A binder for this site on a Bacteroidales competence protein, possibly a single domain of it, had to cover a surface made largely of loops, where acidic and basic side chains lie among aromatic and aliphatic ones. Burying the nonpolar groups risks stripping water from the charges beside them without offering a partner in return.

Target sequence: MASILECIFDLIAPRTCYICGRRLHTSEHVICTSCNIHLPRTYYWQDPYENEMAKLFWAKIPIERAAALFYYQGHAPASQIIYNLKYDNHPTIGYHMGIMTALEFSKNHFFDDIDCIIPVPLSWSRKLKRGYNQSNEIAKGIQEVTGIRVEEHIVKRTKFKSSQTHKGRWGREENVRGLFKLTHPEKVRGKHILLIDDICTTGATMVSCGKEIAKAGNVKISILTLGYSKG

Starting minibinder: RQKFRIELVRRLDGKRLELRVTVTDDDGREYPVTAFLELKPYEDDPGSSYFDVVRLESEKSLSPDNVRRLRAALRRFAYYLSQ

Structure prediction before any mutation:
Amino acid sequence: MASILECIFDLIAPRTCYICGRRLHTSEHVICTSCNIHLPRTYYWQDPYENEMAKLFWAKIPIERAAALFYYQGHAPASQIIYNLKYDNHPTIGYHMGIMTALEFSKNHFFDDIDCIIPVPLSWSRKLKRGYNQSNEIAKGIQEVTGIRVEEHIVKRTKFKSSQTHKGRWGREENVRGLFKLTHPEKVRGKHILLIDDICTTGATMVSCGKEIAKAGNVKISILTLGYSKG
Amino acid sequence: RQKFRIELVRRLDGKRLELRVTVTDDDGREYPVTAFLELKPYEDDPGSSYFDVVRLESEKSLSPDNVRRLRAALRRFAYYLSQ
Repeated sequence: MASILECIFDLIAPRTCYICGRRLHTSEHVICTSCNIHLPRTYYWQDPYENEMAKLFWAKIPIERAAALFYYQGHAPASQIIYNLKYDNHPTIGYHMGIMTALEFSKNHFFDDIDCIIPVPLSWSRKLKRGYNQSNEIAKGIQEVTGIRVEEHIVKRTKFKSSQTHKGRWGREENVRGLFKLTHPEKVRGKHILLIDDICTTGATMVSCGKEIAKAGNVKISILTLGYSKG
Repeated sequence: RQKFRIELVRRLDGKRLELRVTVTDDDGREYPVTAFLELKPYEDDPGSSYFDVVRLESEKSLSPDNVRRLRAALRRFAYYLSQ
């Protein structure tokens, strides 16, 4: 039974489901049971090595496992989870979705042998607009379930955009828009790290971040997002 | 969970690798697996290539989950070999 204080609070300022808008029961945190049951789960954590999302990373980073909780489609109800992460005045959505995701993925031992969690850092402009990094909140929820520590300051986004860094050398270099910088290679060298973000589409952000982390040497990388959009 | 130690045996040509895997099972016993990898182009970036695991040879049966984990370890070995 919900606490007396929670029942009183729900009468005055009810919490509502971020997908359907229905009033939440006291045992529900961010989505109602119906929306949770109908969430279009990928089940990639049941084969986290060779699913369509994992294949985005083959040969591009030293990938071990990759999974997303649900399929992201911009017009579908579940997309409201990602949308509301941007406008959450209290970062509870990411935290509770992280808990929910970690509980699901643990059923298949997804977190085995992971040494630390690294949330993908936001660019400076987005951090200023939102006031928080939603990947940090997802990571905190996962830490609550798994006990794996979150490391927020091992990699940073650079403020420099160098369209010539990889192009101007022998034609094989990439445009490094959104370039990351590894600031503490000693903390990841020889480790299995888990990269966290809210959504994966092409995988380009995770590849860029993972390549920088892999420079530390002998790194194993797993990837977890809330949403996956084949696109 | 079984553990894997991977060694390059030979490059068969510019596109093929033969690797030796020492698998350590839960009771500490070791047995060999031979892995063959082939260089394949990325479908969405033909200028890029990756080594795909095309064959595993083992006298001892591996569970489907351990096969997937071994294939992932082999892809990581090839990634670092290419750096």

Each trial modified the incumbent, the best design up to that point. All structures, and all judgments of whether binding rose, fell or held, came from computation rather than measurement.

## Trial 1: position 75

R75->A shortened a binder helix residue that formed a salt bridge with the target's E50 and lay against its W58. The replacement was expected to lower affinity sharply, and the starting design stayed. No reliable pose emerged. Alanine offers neither charge nor reach, so losing both interactions was the likely cause.

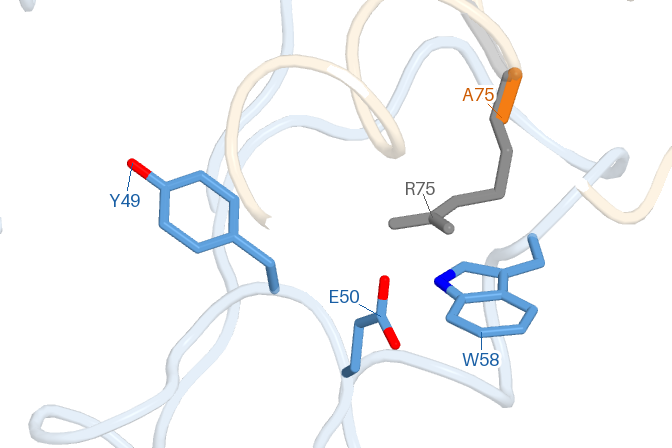
R75->A, overlaid on the earlier pose near target Y49, E50 and W58, with the old side chain gray, the new one orange and target residues blue. Only one of the repeated predictions is pictured each time, with dashes for its possible hydrogen bonds; the text goes by what most predictions agree on, which may be fewer bonds.

## Trial 2: positions 48 and 79

S48->L changed a binder loop residue with no consistent contact, and Y79->W a helix residue resting on the target's A59 through P62. The pair made the binder stickier in the model and was carried forward.

L48 met the target's K60. W79 kept the tyrosine's contacts, reached A214 and hydrogen-bonded to the backbone of A59 and K60, while binder Y42 gained a bond to the target's K55 backbone. A broad indole with an NH donor plausibly suited this exposed loop, though the two replacements were not separated.

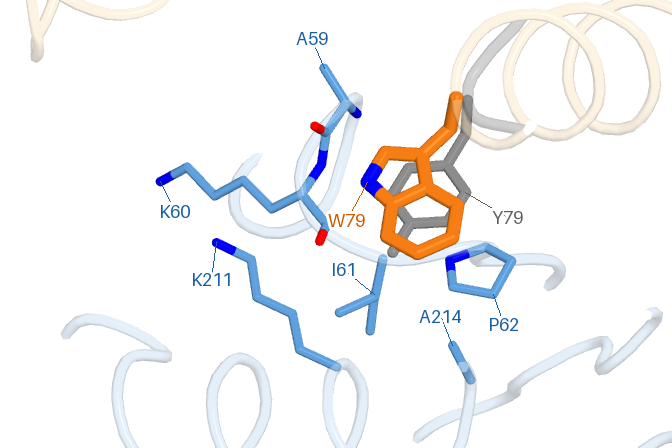
Y79->W beside target A59 through P62, K211 and A214.

## Trial 3: position 42

Y42->A removed a binder loop ring that touched the target's W58 and K60 and hydrogen-bonded to the K55 backbone. Predicted binding improved, and the variant became the incumbent.

A42 only grazed the target's A59, and W79 lost its hold on that residue. However, binder D44 now paired with target K60, and binder R68 with target E50. Removing the ring may have let the loop settle and these charges meet.

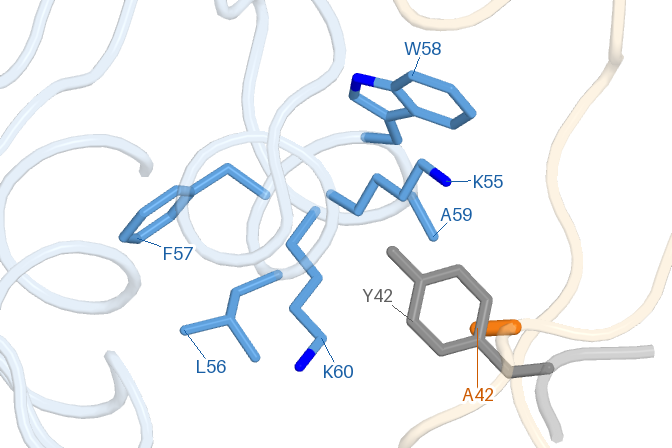
Y42->A beside target K55 through K60.

## Trial 4: position 48

L48->S restored the binder's original serine in place of a leucine lying against target A59 and K60. This was expected to leave affinity about the same, and the incumbent kept L48.

Serine made only glancing contacts, and binder D45 took over the K60 salt bridge from D44. The leucine appeared dispensable here, which suggested that W79 had supplied the gain in trial 2.

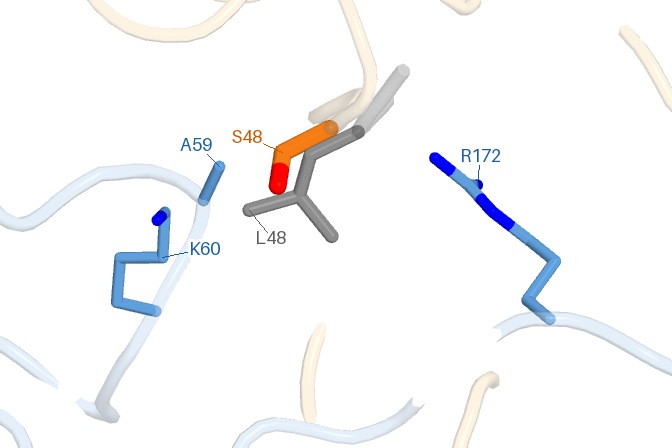
L48->S near target A59, K60 and R172.

## Trial 5: positions 71 and 76

R71->Y and R76->E replaced two arginines on the binder helix. R71 had paired with target E50, while R76 had paired with E64, hydrogen-bonded to the I63 backbone and lain along P62, I63 and K220. The modelled binder became far less sticky, and the variant was dropped.

It had no dependable pose. Losing the salt bridges and placing an acid beside the target's E64 could each have contributed.

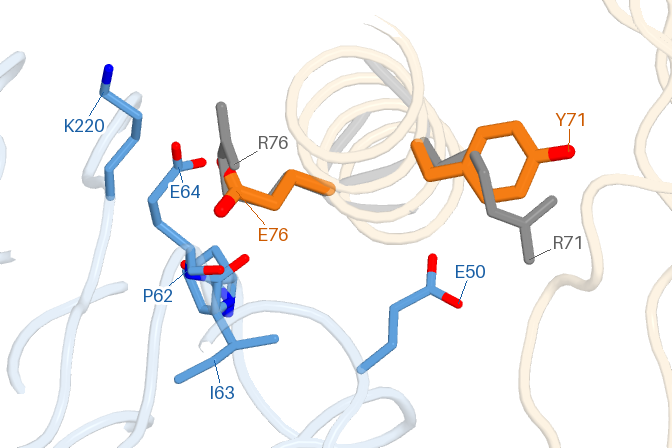
R71->Y and R76->E, overlaid on the earlier pose near target E50, P62, I63, E64 and K220.

## Trial 6: positions 68, 71 and 80

R68->K, R71->K and Y80->R all fell on the binder helix. R68 had bridged to target D47 and E50 and touched Y49, R71 had bridged to E50, and Y80 had contacted P62, N218 and the V219 backbone. Computed binding worsened greatly, so none was kept.

Neither lysine formed a salt bridge with E50. R80 kept the backbone hydrogen bond but lost the ring's packing, and W79 slipped off A214. Either the shorter cations or the missing ring could have been responsible.

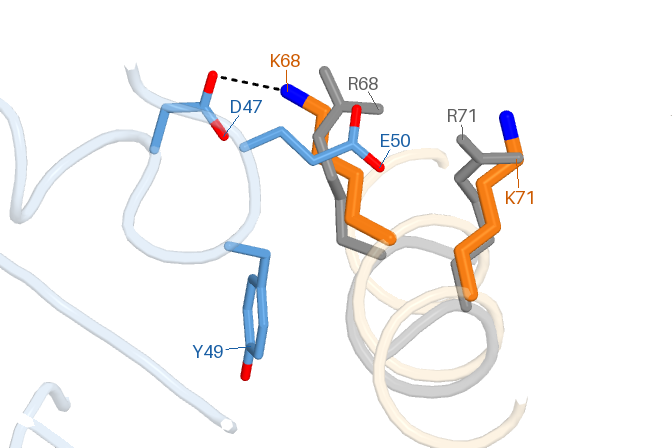
R68->K and R71->K beside target D47, Y49 and E50.

## Trial 7: positions 44, 68 and 79

The binder received D44->A, R68->K and W79->V. D44 had paired with target K60, R68 had engaged D47, Y49 and E50, and W79 had spanned K60 through P62 and A214. The set was expected to reduce affinity steeply and was discarded.

A44 touched target L56, and binder E43 and D45 picked up salt bridges to K55 and K60. K68 lost E50, and V79 reached only A59 and I61. Valine was probably too small to cover the loop, although its effect was not isolated.

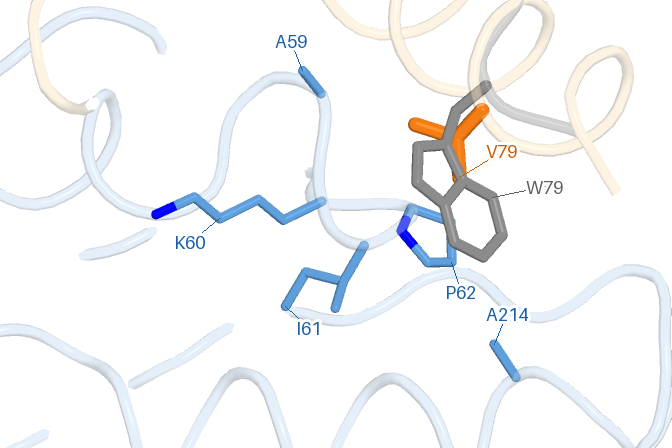
W79->V beside target A59 through P62 and A214.

## Trial 8: position 75

R75->S put a small polar group where the binder's arginine met target E50 and W58. It left the binder much less sticky in the prediction, and the incumbent stood. As with alanine, no trustworthy pose was found, suggesting that a hydroxyl could not stand in for a long cation.

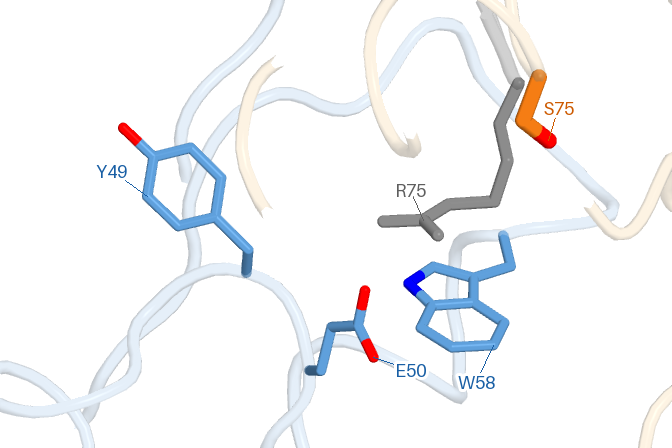
R75->S, overlaid on the earlier pose near target Y49, E50 and W58.

## Trial 9: positions 43, 44 and 80

E43->P and D44->S altered the binder loop, and Y80->W its helix. E43 had no stable contact, D44 paired with target K60, and Y80 touched P62, N218 and the V219 backbone. Predicted binding improved, and all three passed into the incumbent.

P43 lay against the target's K55 and W58, and S44 hydrogen-bonded to the backbone of K55 and L56. W80 spread over P62, A214 and G217 through V219. Meanwhile R68 let go of E50, and W79's hydrogen bond moved from K60 to A59. Proline may have stiffened the loop and positioned the serine, but the broader ring was also a candidate.

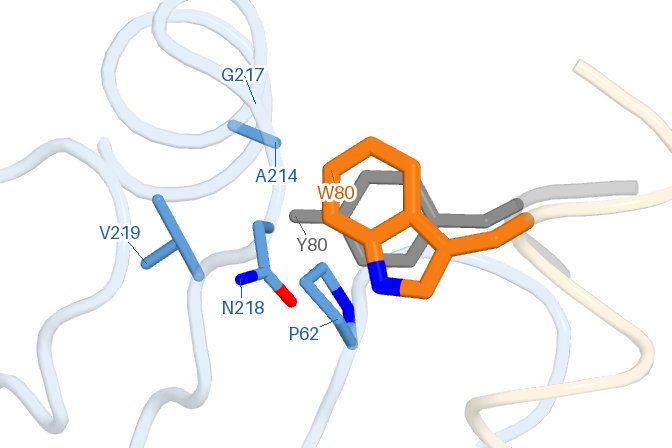
Y80->W beside target P62, A214 and G217 through V219.

## Trial 10: positions 68, 79 and 80

R68->K, W79->Q and W80->Y replaced the binder arginine at target D47 and Y49 and the tryptophans flanking P62 and A214. Affinity was expected to fall, and the incumbent remained.

K68 retained both partners, but Q79 touched only A59 and Y80 had no persistent contact. The loss of aromatic coverage seemed the likeliest explanation.

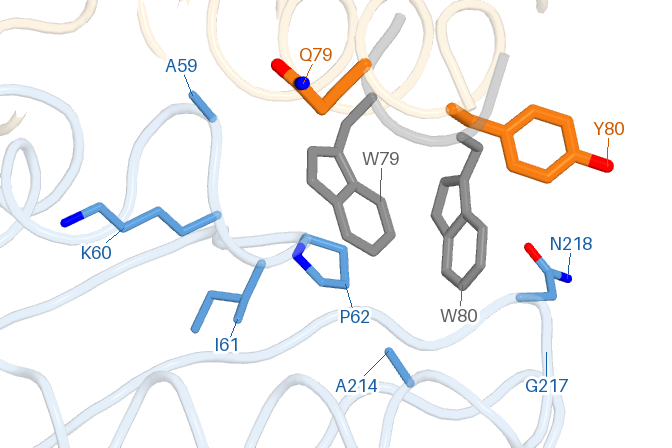
W79->Q and W80->Y near target A59 through P62, A214, G217 and N218.

## Trial 11: positions 48 and 76

L48->V shortened the binder leucine on target K60. R76->F replaced the arginine that ran along P62 through E64 and K220 and paired with E64. Together they rendered the modelled binder far less sticky and were set aside.

V48 scarcely reached A59, F76 touched only P62, and binder W80 lost P62 and A214. Since serine had been tolerated at 48, the likelier cause was a rigid ring that fitted poorly and disturbed the nearby tryptophan.

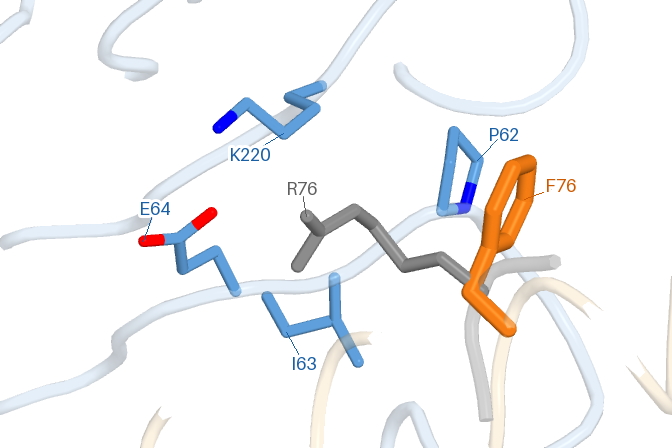
R76->F beside target P62, I63, E64 and K220.

## Trial 12: positions 69 and 75

R69->H changed a binder residue resting on target Y49, and R75->K the one engaging E50 and W58. Computed binding worsened, and neither was adopted.

Both new side chains kept their predecessors' partners. Binder R76 lost target I63, while binder R1 gained a hydrogen bond to the H109 backbone. These contacts did not clearly explain the decline.

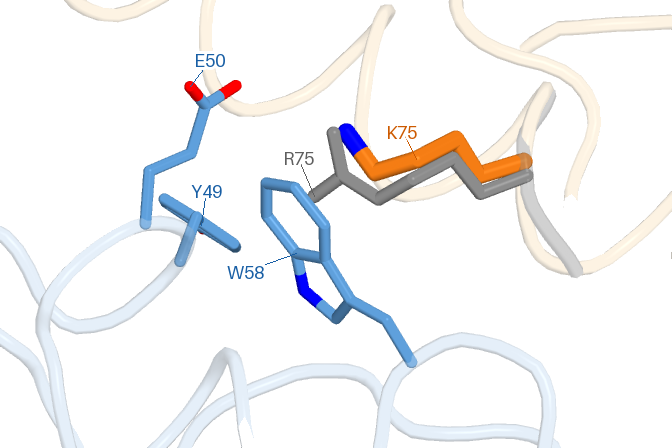
R75->K beside target Y49, E50 and W58.

## Trial 13: positions 44, 50 and 68

S44->V, Y50->M and R68->I changed the binder's loop, strand and helix respectively. S44 had bonded to the target's K55 and L56 backbone, binder Y50 had rested on W58 and A59, and R68 had engaged D47 and Y49. The combination was expected to lower affinity greatly and was rejected.

No pose could be assigned with confidence. A hydroxyl, a ring and a charge disappeared together, leaving their individual costs unknown.

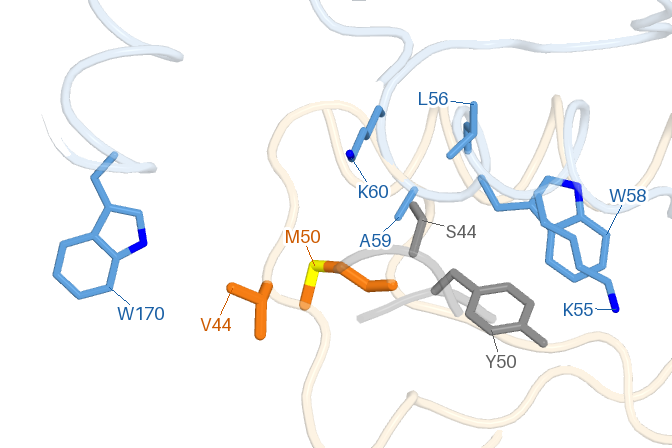
S44->V and Y50->M, overlaid on the earlier pose near target K55, L56, W58, A59, K60 and W170.

## Trial 14: position 80

W80->Y returned tyrosine to the binder position covering target P62, A214 and G217 through V219. The binder was predicted to be about as sticky as before, and W80 stayed.

Tyrosine covered less surface but kept P62 and N218 and hydrogen-bonded to the V219 backbone, perhaps in compensation. This pointed to the loop replacements as the source of the gain in trial 9, and away from W80->Y alone as the cause of the loss in trial 10.

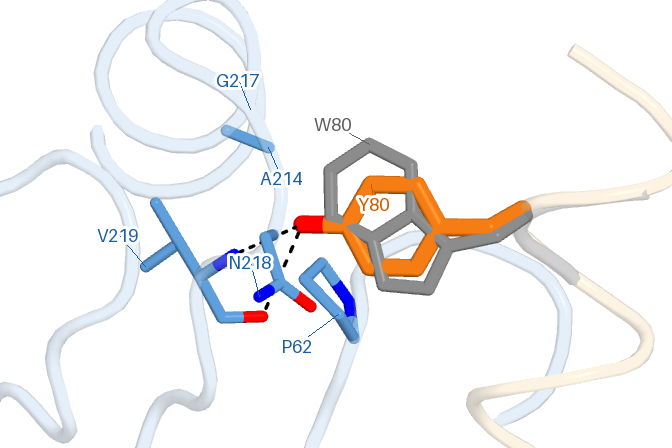
W80->Y beside target P62, A214 and G217 through V219.

## Trial 15: positions 49 and 76

S49->H changed a binder strand residue that only brushed target A59. R76->L removed the binder's charge beside E64 and K220. Predicted binding held roughly level, and the incumbent was retained.

H49 remained marginal, while L76 kept the packing along P62 through E64 and K220. The salt bridge therefore seemed expendable, possibly because losing it also relieved repulsion from K220.

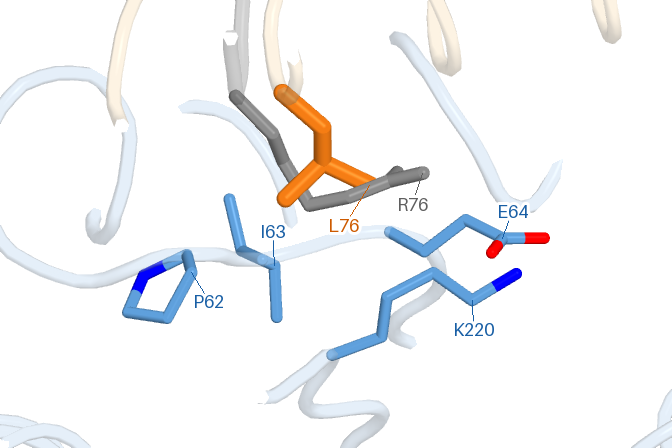
R76->L beside target P62, I63, E64 and K220.

## The best design and what the target favored

The design from trial 9 was the best overall, carrying Y42->A, E43->P, D44->S, S48->L, Y79->W and Y80->W. Its predicted binding was far better than that of the start, with a confidently modelled interface.

Final sequence: RQKFRIELVRRLDGKRLELRVTVTDDDGREYPVTAFLELKPAPSDPGLSYFDVVRLESEKSLSPDNVRRLRAALRRFAWWLSQ

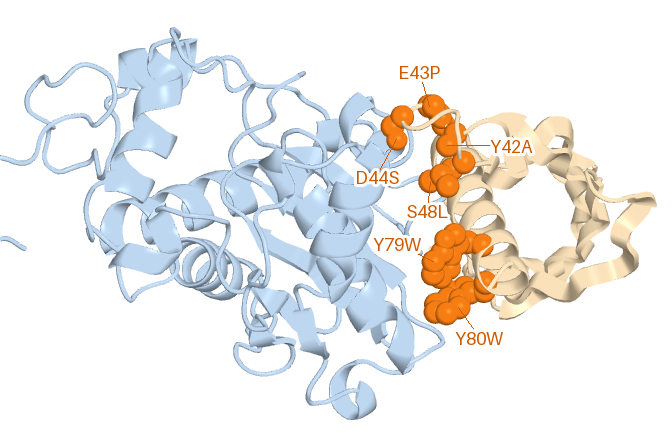
The final complex, with the target pale blue, the binder pale orange and side chains that differ from the start as orange spheres.

The predictions favored a helix with basic residues facing the target's D47 and E50 and aromatic ones around its P62. Binder R75, spanning E50 and W58, had the clearest support, since small replacements there were very costly. The arginines at 68, 69 and 71 seemed worth keeping, though none was tested alone. Tryptophan was preferred at 79, either tryptophan or tyrosine served at 80, and 76 accepted arginine or leucine.

In the binder loop, the predictions favored alanine over tyrosine at 42, followed by proline and serine against the target's K55, L56 and W58, with binder Y50 nearby on W58 and A59. Position 48 took leucine or serine. Besides shortening R75, the changes to avoid, on the weaker evidence of combined replacements, were valine or glutamine at 79, arginine at 80, glutamate or phenylalanine at 76, and giving up S44, Y50 and R68 together.